Biochemist: The target is a bacterial YcfA-like protein: MSKWGKLITRICNLSKDLRFDELRKVLESCGYEMNAPRSGSSHYTFRKQGCAPITIPKHEPIKKVYVEMVRQIVESEAENDEDAE

The starting nanobody is: QVQLVESGGALVQPGGSLRLSCAASGFTFLIFRMRWYRQAPGKEREWVAGITGLKGKTKYEDSVKGRFTISRDDARNTVYLQMNSLKPEDTAVYYCAKIERGYGGSPRYYWGQGTQVTVSS

A model of the two together, with the target as the first chain:
């Protein structure tokens, strides 16, 4: 299983050992850009044109709710197929 | 930068077989849906087959069901179209496509340059 395959599997299983940079890499691979937080905040906002922004605190271990947000994005890219016929 | 490079197109006789390949780079291949389209001279580009990311579920246009098989190799970042029992009406330029979510929820398409398949005696 590839390095990306292992990471995606851990996200889809809502693993508790995921790190912020691992979620960042996946979001960026889905076309999101990370914005630096306001002074004094640990919350990073990820933005993609046409999509609602996602805000994730840089606190490890990453809480399950944030892993679940990233899982939904990955599944949306993988399974959202609107073929003509 | 997304790049898709199709290969394997050739001239074959009716009833023959070909396997098309599409080498992908510049994105996390595993996550994204991939499709094959084709365009015959004077016609609009039409969908042929699709495969989802992750689980690899497949769908086919009715005229190719049972003859064509789409597959993916996530370790090689490659999508394939195995074409059996080829007919003259399958003659077209075949395009690989990557699909991702776009502005306003509309999908965004990335295309390869295409590979020519000709089925003729």
């Amino acid at each position: 299983m590839s390095k990306w395959g292992k990471l995606i599997t851990r996200i889809c299983n809502l693993s508790k050992d995921l790190r912020f940079d691992e979620l960042r890499k996946v979001l960026e691979s889905c076309g999101y850009e990370m914005n630096a937080p306001r002074s004094g905040s640990s919350h990073y906002t990820f933005r993609k044109q046409g999509c609602a922004p996602i805000t994730i605190p840089k606190h490890e271990p990453i809480k399950k709710v944030y892993v679940e947000m990233v899982r939904q994005i990955v599944e949306s890219e993988a399974e959202n197929d609107e073929d003509a016929e | 930068q997304v790049q898709l490079v199709e290969s394997g197109g050739a001239l074959v006789q009716p009833g023959g077989s070909l396997r098309l390949s599409c080498a992908a780079s510049g994105f996390t291949f595993l996550i994204f849906r991939m499709r094959w389209y084709r365009q015959a001279p004077g016609k609009e580009r039409e969908w042929v087959a699709g495969i989802t990311g992750l689980k690899g579920k497949t769908k086919y246009e009715d005229s190719v069901k049972g003859r064509f098989t789409i597959s993916r190799d996530d370790a090689r970042n490659t999508v394939y179209l195995q074409m059996n029992s080829l007919k003259p009406e399958d003659t077209a330029v075949y395009y690989c496509a990557k699909i991702e979510r776009g502005y306003g929820g509309s999908p965004r398409y990335y295309w390869g340059q295409g590979t020519q398949v000709t089925v003729s005696s």

Structural biologist: All the structures and outcomes here are computed predictions, untested by experiment.

Biochemist: What happens with L30→Y in the binder's CDR1 and G102→Q in CDR3, numbering sequentially along each chain?

Structural biologist: The variant ranks lower than the starting design, our reference until something outranks it. Binder L30 rests against target I8, while G102 grazes target Q49 and G50. Both replacements add bulk, but the variant cannot be placed reliably, so crowding is only a guess.

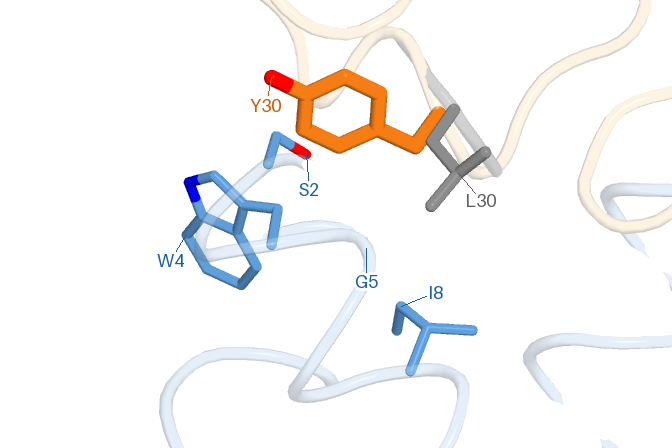
L30→Y near target W4 and I8, with the old side chain gray, the new one orange and target residues blue. The close-ups each come from a single predicted structure, whose polar contacts are dashed; the text follows the consensus of the predictions, so the two can differ.

Biochemist: What about I31→V and R35→K in CDR1, with G53→A in CDR2?

Structural biologist: Predicted binding is weaker. The shorter valine loses isoleucine's packing against target I8 and C30, though its backbone hydrogen-bonds to target A78. Lysine loses arginine's salt bridge to target D81. Alanine keeps a backbone bond to A78 and adds packing, and binder R33 gains a salt bridge to target D83, apparently without making up the losses.

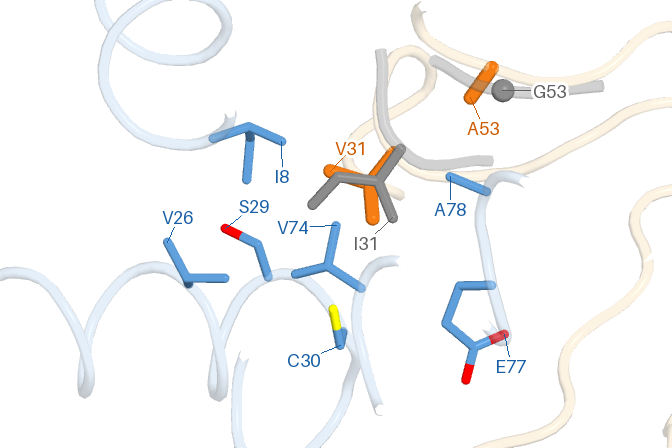
I31→V and G53→A beside target I8, C30 and A78.

Biochemist: And F32→T with R33→K, both in CDR1?

Structural biologist: That ranks far lower. In the reference, the F32 ring lies against target E77, while R33 hydrogen-bonds to E77's backbone and contacts target N80 and D81. No dependable arrangement emerges for the variant, perhaps because it lacks both ring and guanidinium group.

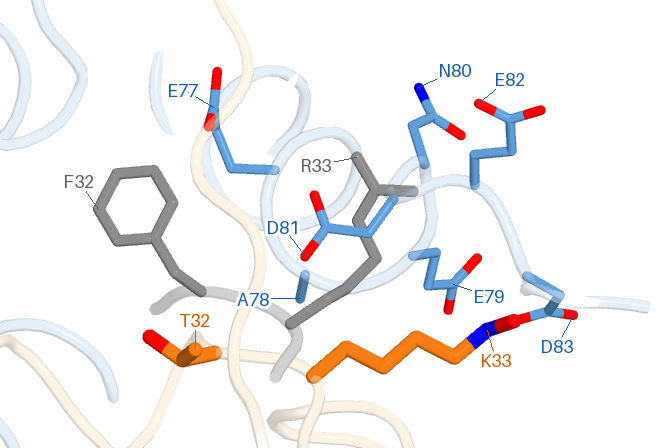
F32→T and R33→K near target E77, N80 and D81.

Biochemist: How does F32→R fare with T52→M in CDR2?

Structural biologist: Predicted binding is much weaker. Arginine might seem a good partner for target E77, but it replaces the ring that packs there. Binder T52 only skims target A78. The new contacts are uncertain, and neither change can be blamed alone.

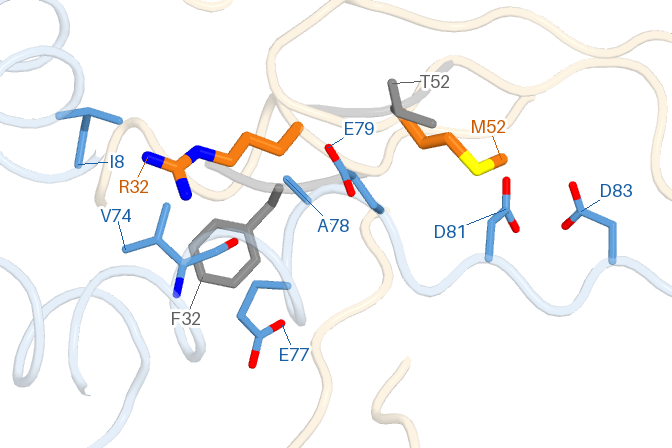
F32→R and T52→M laid onto the reference pose, near target E77 and A78.

Biochemist: Suppose F32→M comes with I99→Q in CDR3?

Structural biologist: It ranks far lower. Methionine stays hydrophobic but lacks phenylalanine's flat face, and glutamine makes a marginal neighbor of target E77 polar. Either could matter, since the variant's position is unresolved.

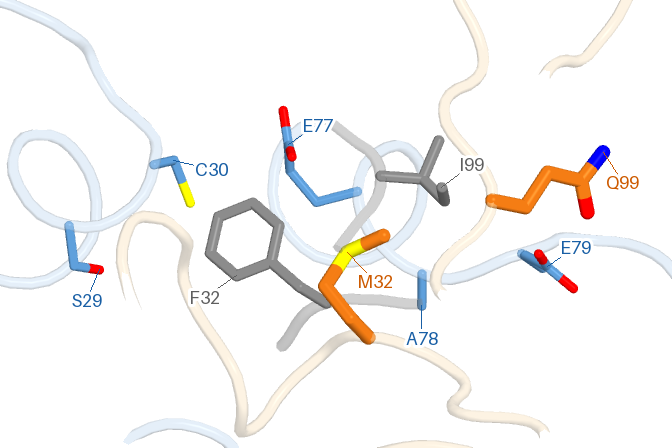
F32→M and I99→Q near target C30 and E77.

Biochemist: What of T52→I and L54→Y in CDR2, plus E100→D in CDR3?

Structural biologist: Much weaker binding is predicted. Of these, only L54 has substantial contacts, with target I8 and A78. Tyrosine may be too large or polar for that hydrophobic patch, though there is no trustworthy structure to show it.

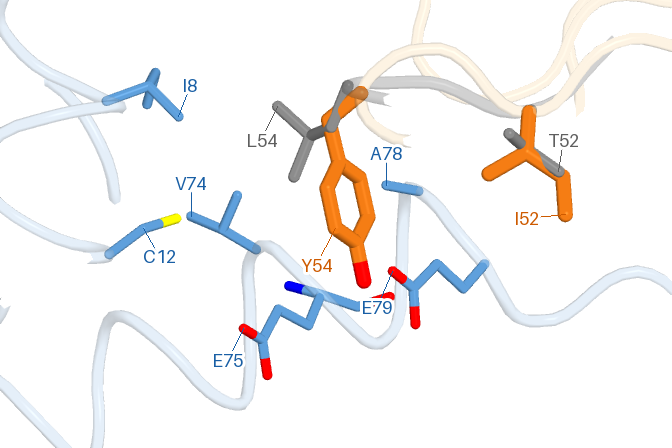
L54→Y and T52→I overlaid on the reference pose, near target I8, V74 and A78.

Biochemist: And L30→Y with E100→R and G102→T?

Structural biologist: This variant ranks far lower. It replaces the leucine against target I8, reverses a charge near target E77 and removes a flexible glycine beside target Q49 and G50. Its placement is uncertain. Both variants with binder Y30 lose ground, but neither isolates it.

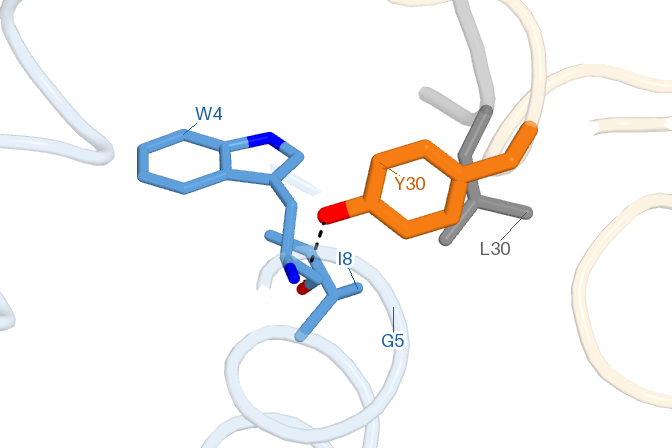
L30→Y beside target W4, G5 and I8.

Biochemist: What does I31→V do alongside L54→G?

Structural biologist: Predicted binding is far weaker. Both original side chains touch target I8, with I31 also reaching target C30 and L54 target A78. Trimming them plausibly removes too much hydrophobic surface, and no clear binding mode remains.

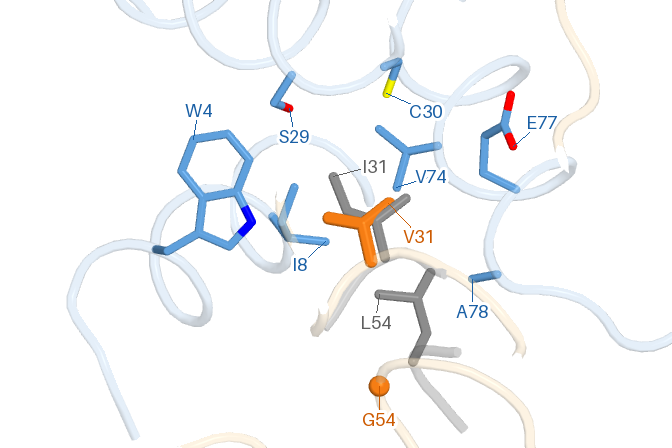
I31→V and L54→G near target I8, C30 and A78.

Biochemist: How about R33→N and R35→Y?

Structural biologist: The pair ranks much lower. Both arginines meet the target's acidic tail around D81. Neutral replacements cannot form salt bridges there, a likely cost, although their own contacts are unresolved.

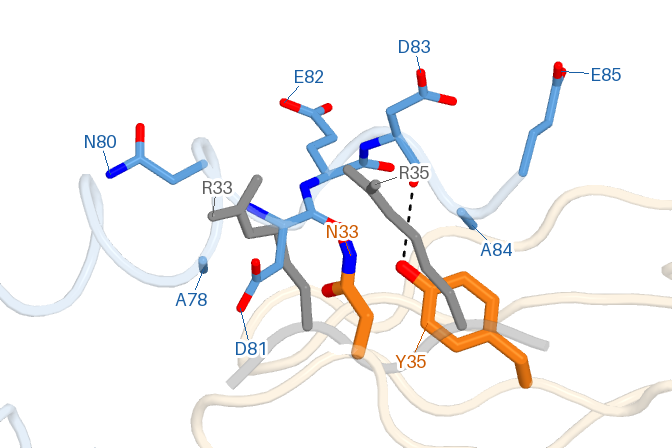
R33→N and R35→Y beside target N80, D81 and D83.

Biochemist: Within CDR3, what about E100→K with Y103→H?

Structural biologist: Binding is predicted to be much weaker. Binder E100 only brushes target E77, and Y103 leans on target Q49. Those modest contacts do not explain so large a drop, and the variant's modelled position is too doubtful to help.

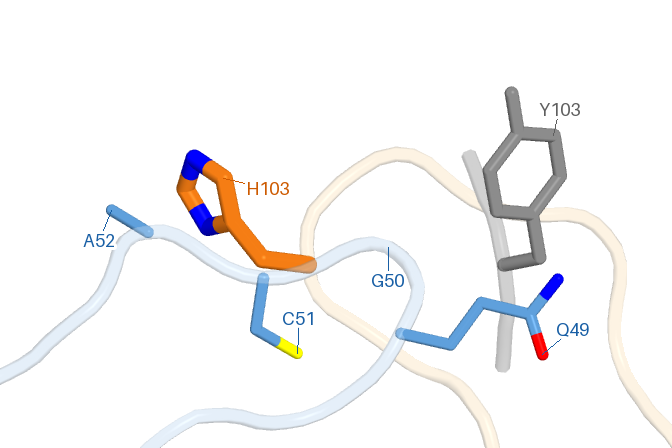
Y103→H laid onto the reference pose, near target Q49 and G50.

Biochemist: And I31→M with R101→H in CDR3?

Structural biologist: It ranks lower. Branched I31 fits against target I8 and C30, where flexible methionine may sit less well. Binder R101 bonds to target K48 and E77 through its backbone. Histidine could do that in principle, but the prediction leaves it unsettled.

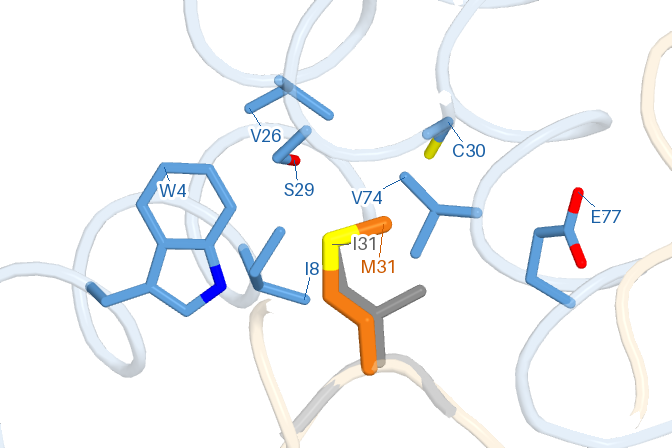
I31→M among target I8, C30 and V74.

Biochemist: What comes of R35→K with Y103→G?

Structural biologist: Predicted binding is stronger, and this becomes the reference. The salt bridge from binder position 35 moves from target D81 to D83, while glycine gives up tyrosine's packing and merely skirts target Q49 and G50. The contacts do not explain the gain, though glycine might let CDR3 settle more comfortably.

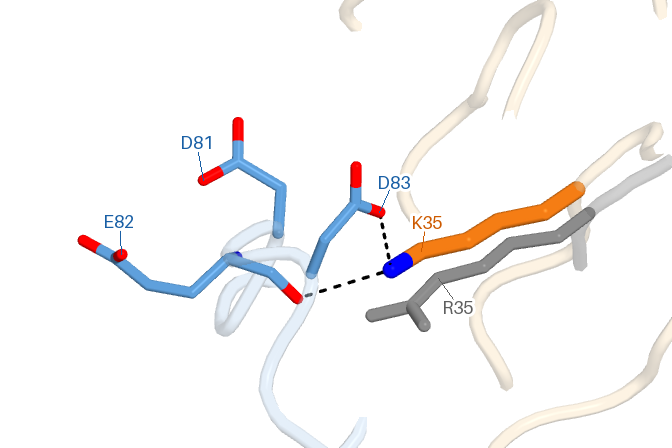
R35→K beside target D81, E82 and D83.

Biochemist: From there, what about F32→L, with I99→T and P107→E in CDR3?

Structural biologist: That ranks far lower. Leucine removes the ring against target E77, whereas I99 hardly meets the target and P107 has no lasting contact. Glutamate might also be repelled by the acidic tail, but the complex is too uncertain to tell.

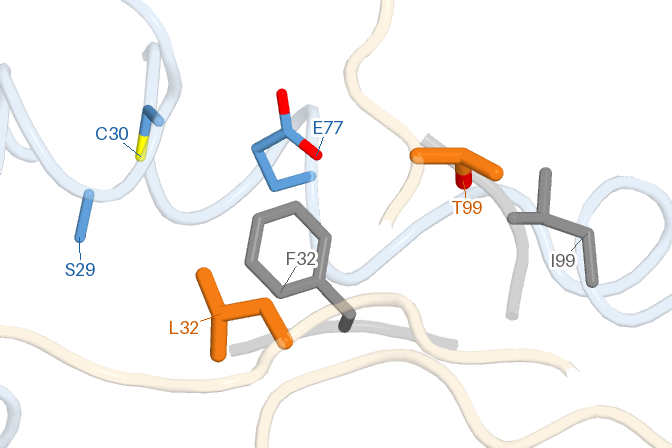
F32→L and I99→T near target S29, C30 and E77.

Biochemist: And T28→F in CDR1, with K35→R and P107→N?

Structural biologist: The variant ranks higher, so all three changes enter the reference. Threonine touches target W4 and hydrogen-bonds to S29; phenylalanine trades that bond for packing across target W4, I8 and S29, a largely hydrophobic patch that should suit a ring. Restored R35 pairs with target D81 and contacts A84, and N107 hydrogen-bonds to target D83. Elsewhere, binder K59 gains a bond to D81's backbone, while binder I31 loses packing against target C30 and E77. No single change can take the credit.

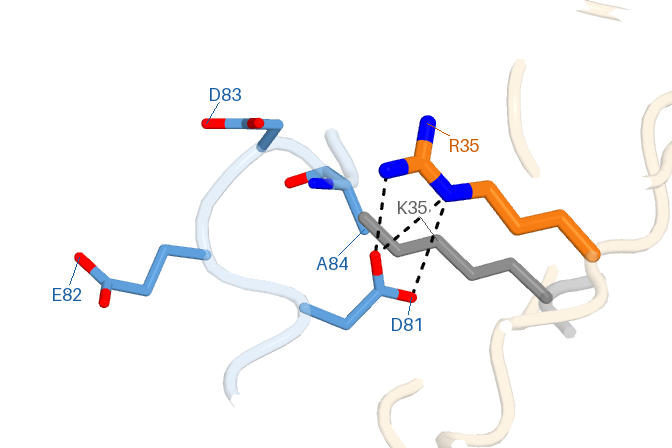
K35→R beside target D81, D83 and A84.

Biochemist: How do F28→Y, F32→V and R101→K fare?

Structural biologist: Predicted binding is much weaker. Tyrosine brings a hydroxyl to the patch around target W4, and valine removes the ring against target C30 and E77. In this reference R101 also bonds to the backbone of target S76, which lysine may not reproduce. Without a reliable structure, all three remain suspects.

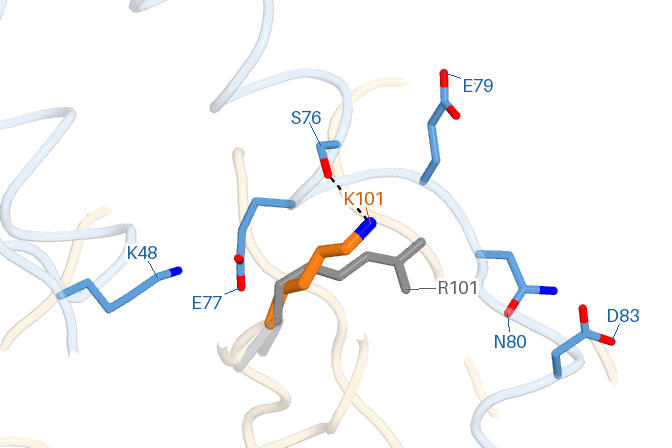
R101→K near target K48, S76 and E77.

Biochemist: What about F32→H with N107→P?

Structural biologist: It ranks far lower. Histidine offers target C30 and E77 a smaller, more polar ring, and proline cannot donate asparagine's hydrogen bond to target D83. Either might explain why the variant finds no convincing fit.

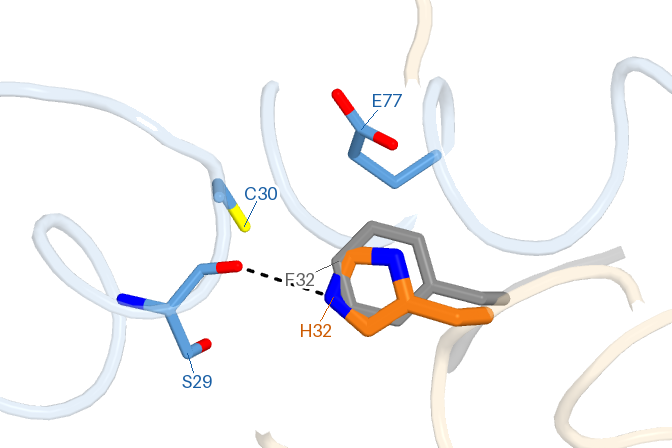
F32→H beside target S29, C30 and E77.

Biochemist: And F29→V in CDR1 with G104→P in CDR3?

Structural biologist: Stronger binding is predicted, and both changes are kept. Binder position 29 has no consistent target contact before or after, and 104 stays at the edge of target G50. However, binder F27 now meets target S29 and binder F28 gains target K25 and V26, while binder K59 loses its bond to D81. The effect looks indirect, perhaps through valine reshaping CDR1 or proline stiffening CDR3.

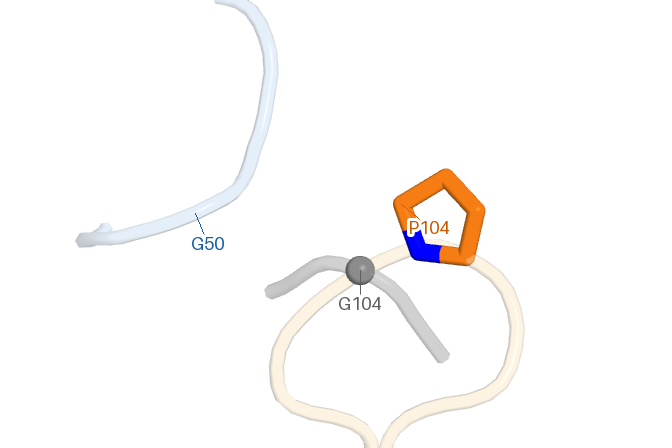
G104→P next to target G50.

Biochemist: Which design ranks highest overall?

Structural biologist: That one, far above the start, with a moderately confident predicted interface. It carries T28→F, F29→V, Y103→G, G104→P and P107→N: QVQLVESGGALVQPGGSLRLSCAASGFFVLIFRMRWYRQAPGKEREWVAGITGLKGKTKYEDSVKGRFTISRDDARNTVYLQMNSLKPEDTAVYYCAKIERGGPGSNRYYWGQGTQVTVSS

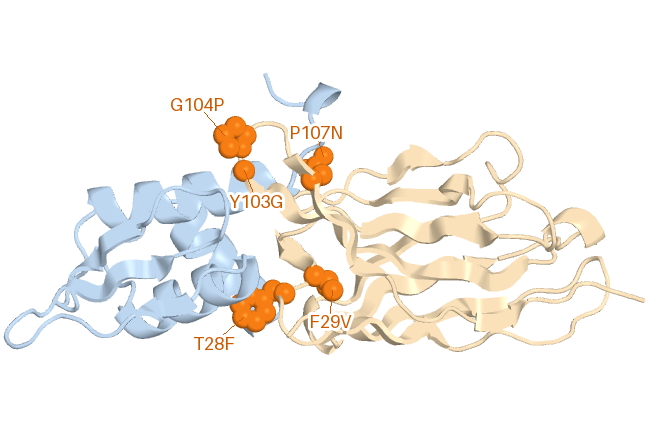
The final complex, target pale blue and binder pale orange, with side chains that differ from the start as orange spheres.

Biochemist: So what does this target want from a binder?

Structural biologist: The predictions favor hydrophobic side chains against its helices: an aromatic ring at binder position 28 for target W4, K25, V26 and S29, and aliphatic L30, I31 and L54 across target I8, C30, V74 and A78. They favor keeping binder F32 against target C30 and E77. Every variant replacing it ranks far lower, though always with other changes.

Around that core, they favor binder R33 and R101, which hydrogen-bond to the target's backbone near E77, and binder E100, which ends up in a salt bridge with target K48. Arginine and lysine at binder position 35 each appear in a gain, while 103 does not appear to need its ring. The predictions argue against trimming the aliphatic core, swapping its leucines for tyrosine, making position 100 positive or removing the positive charges facing the acidic tail.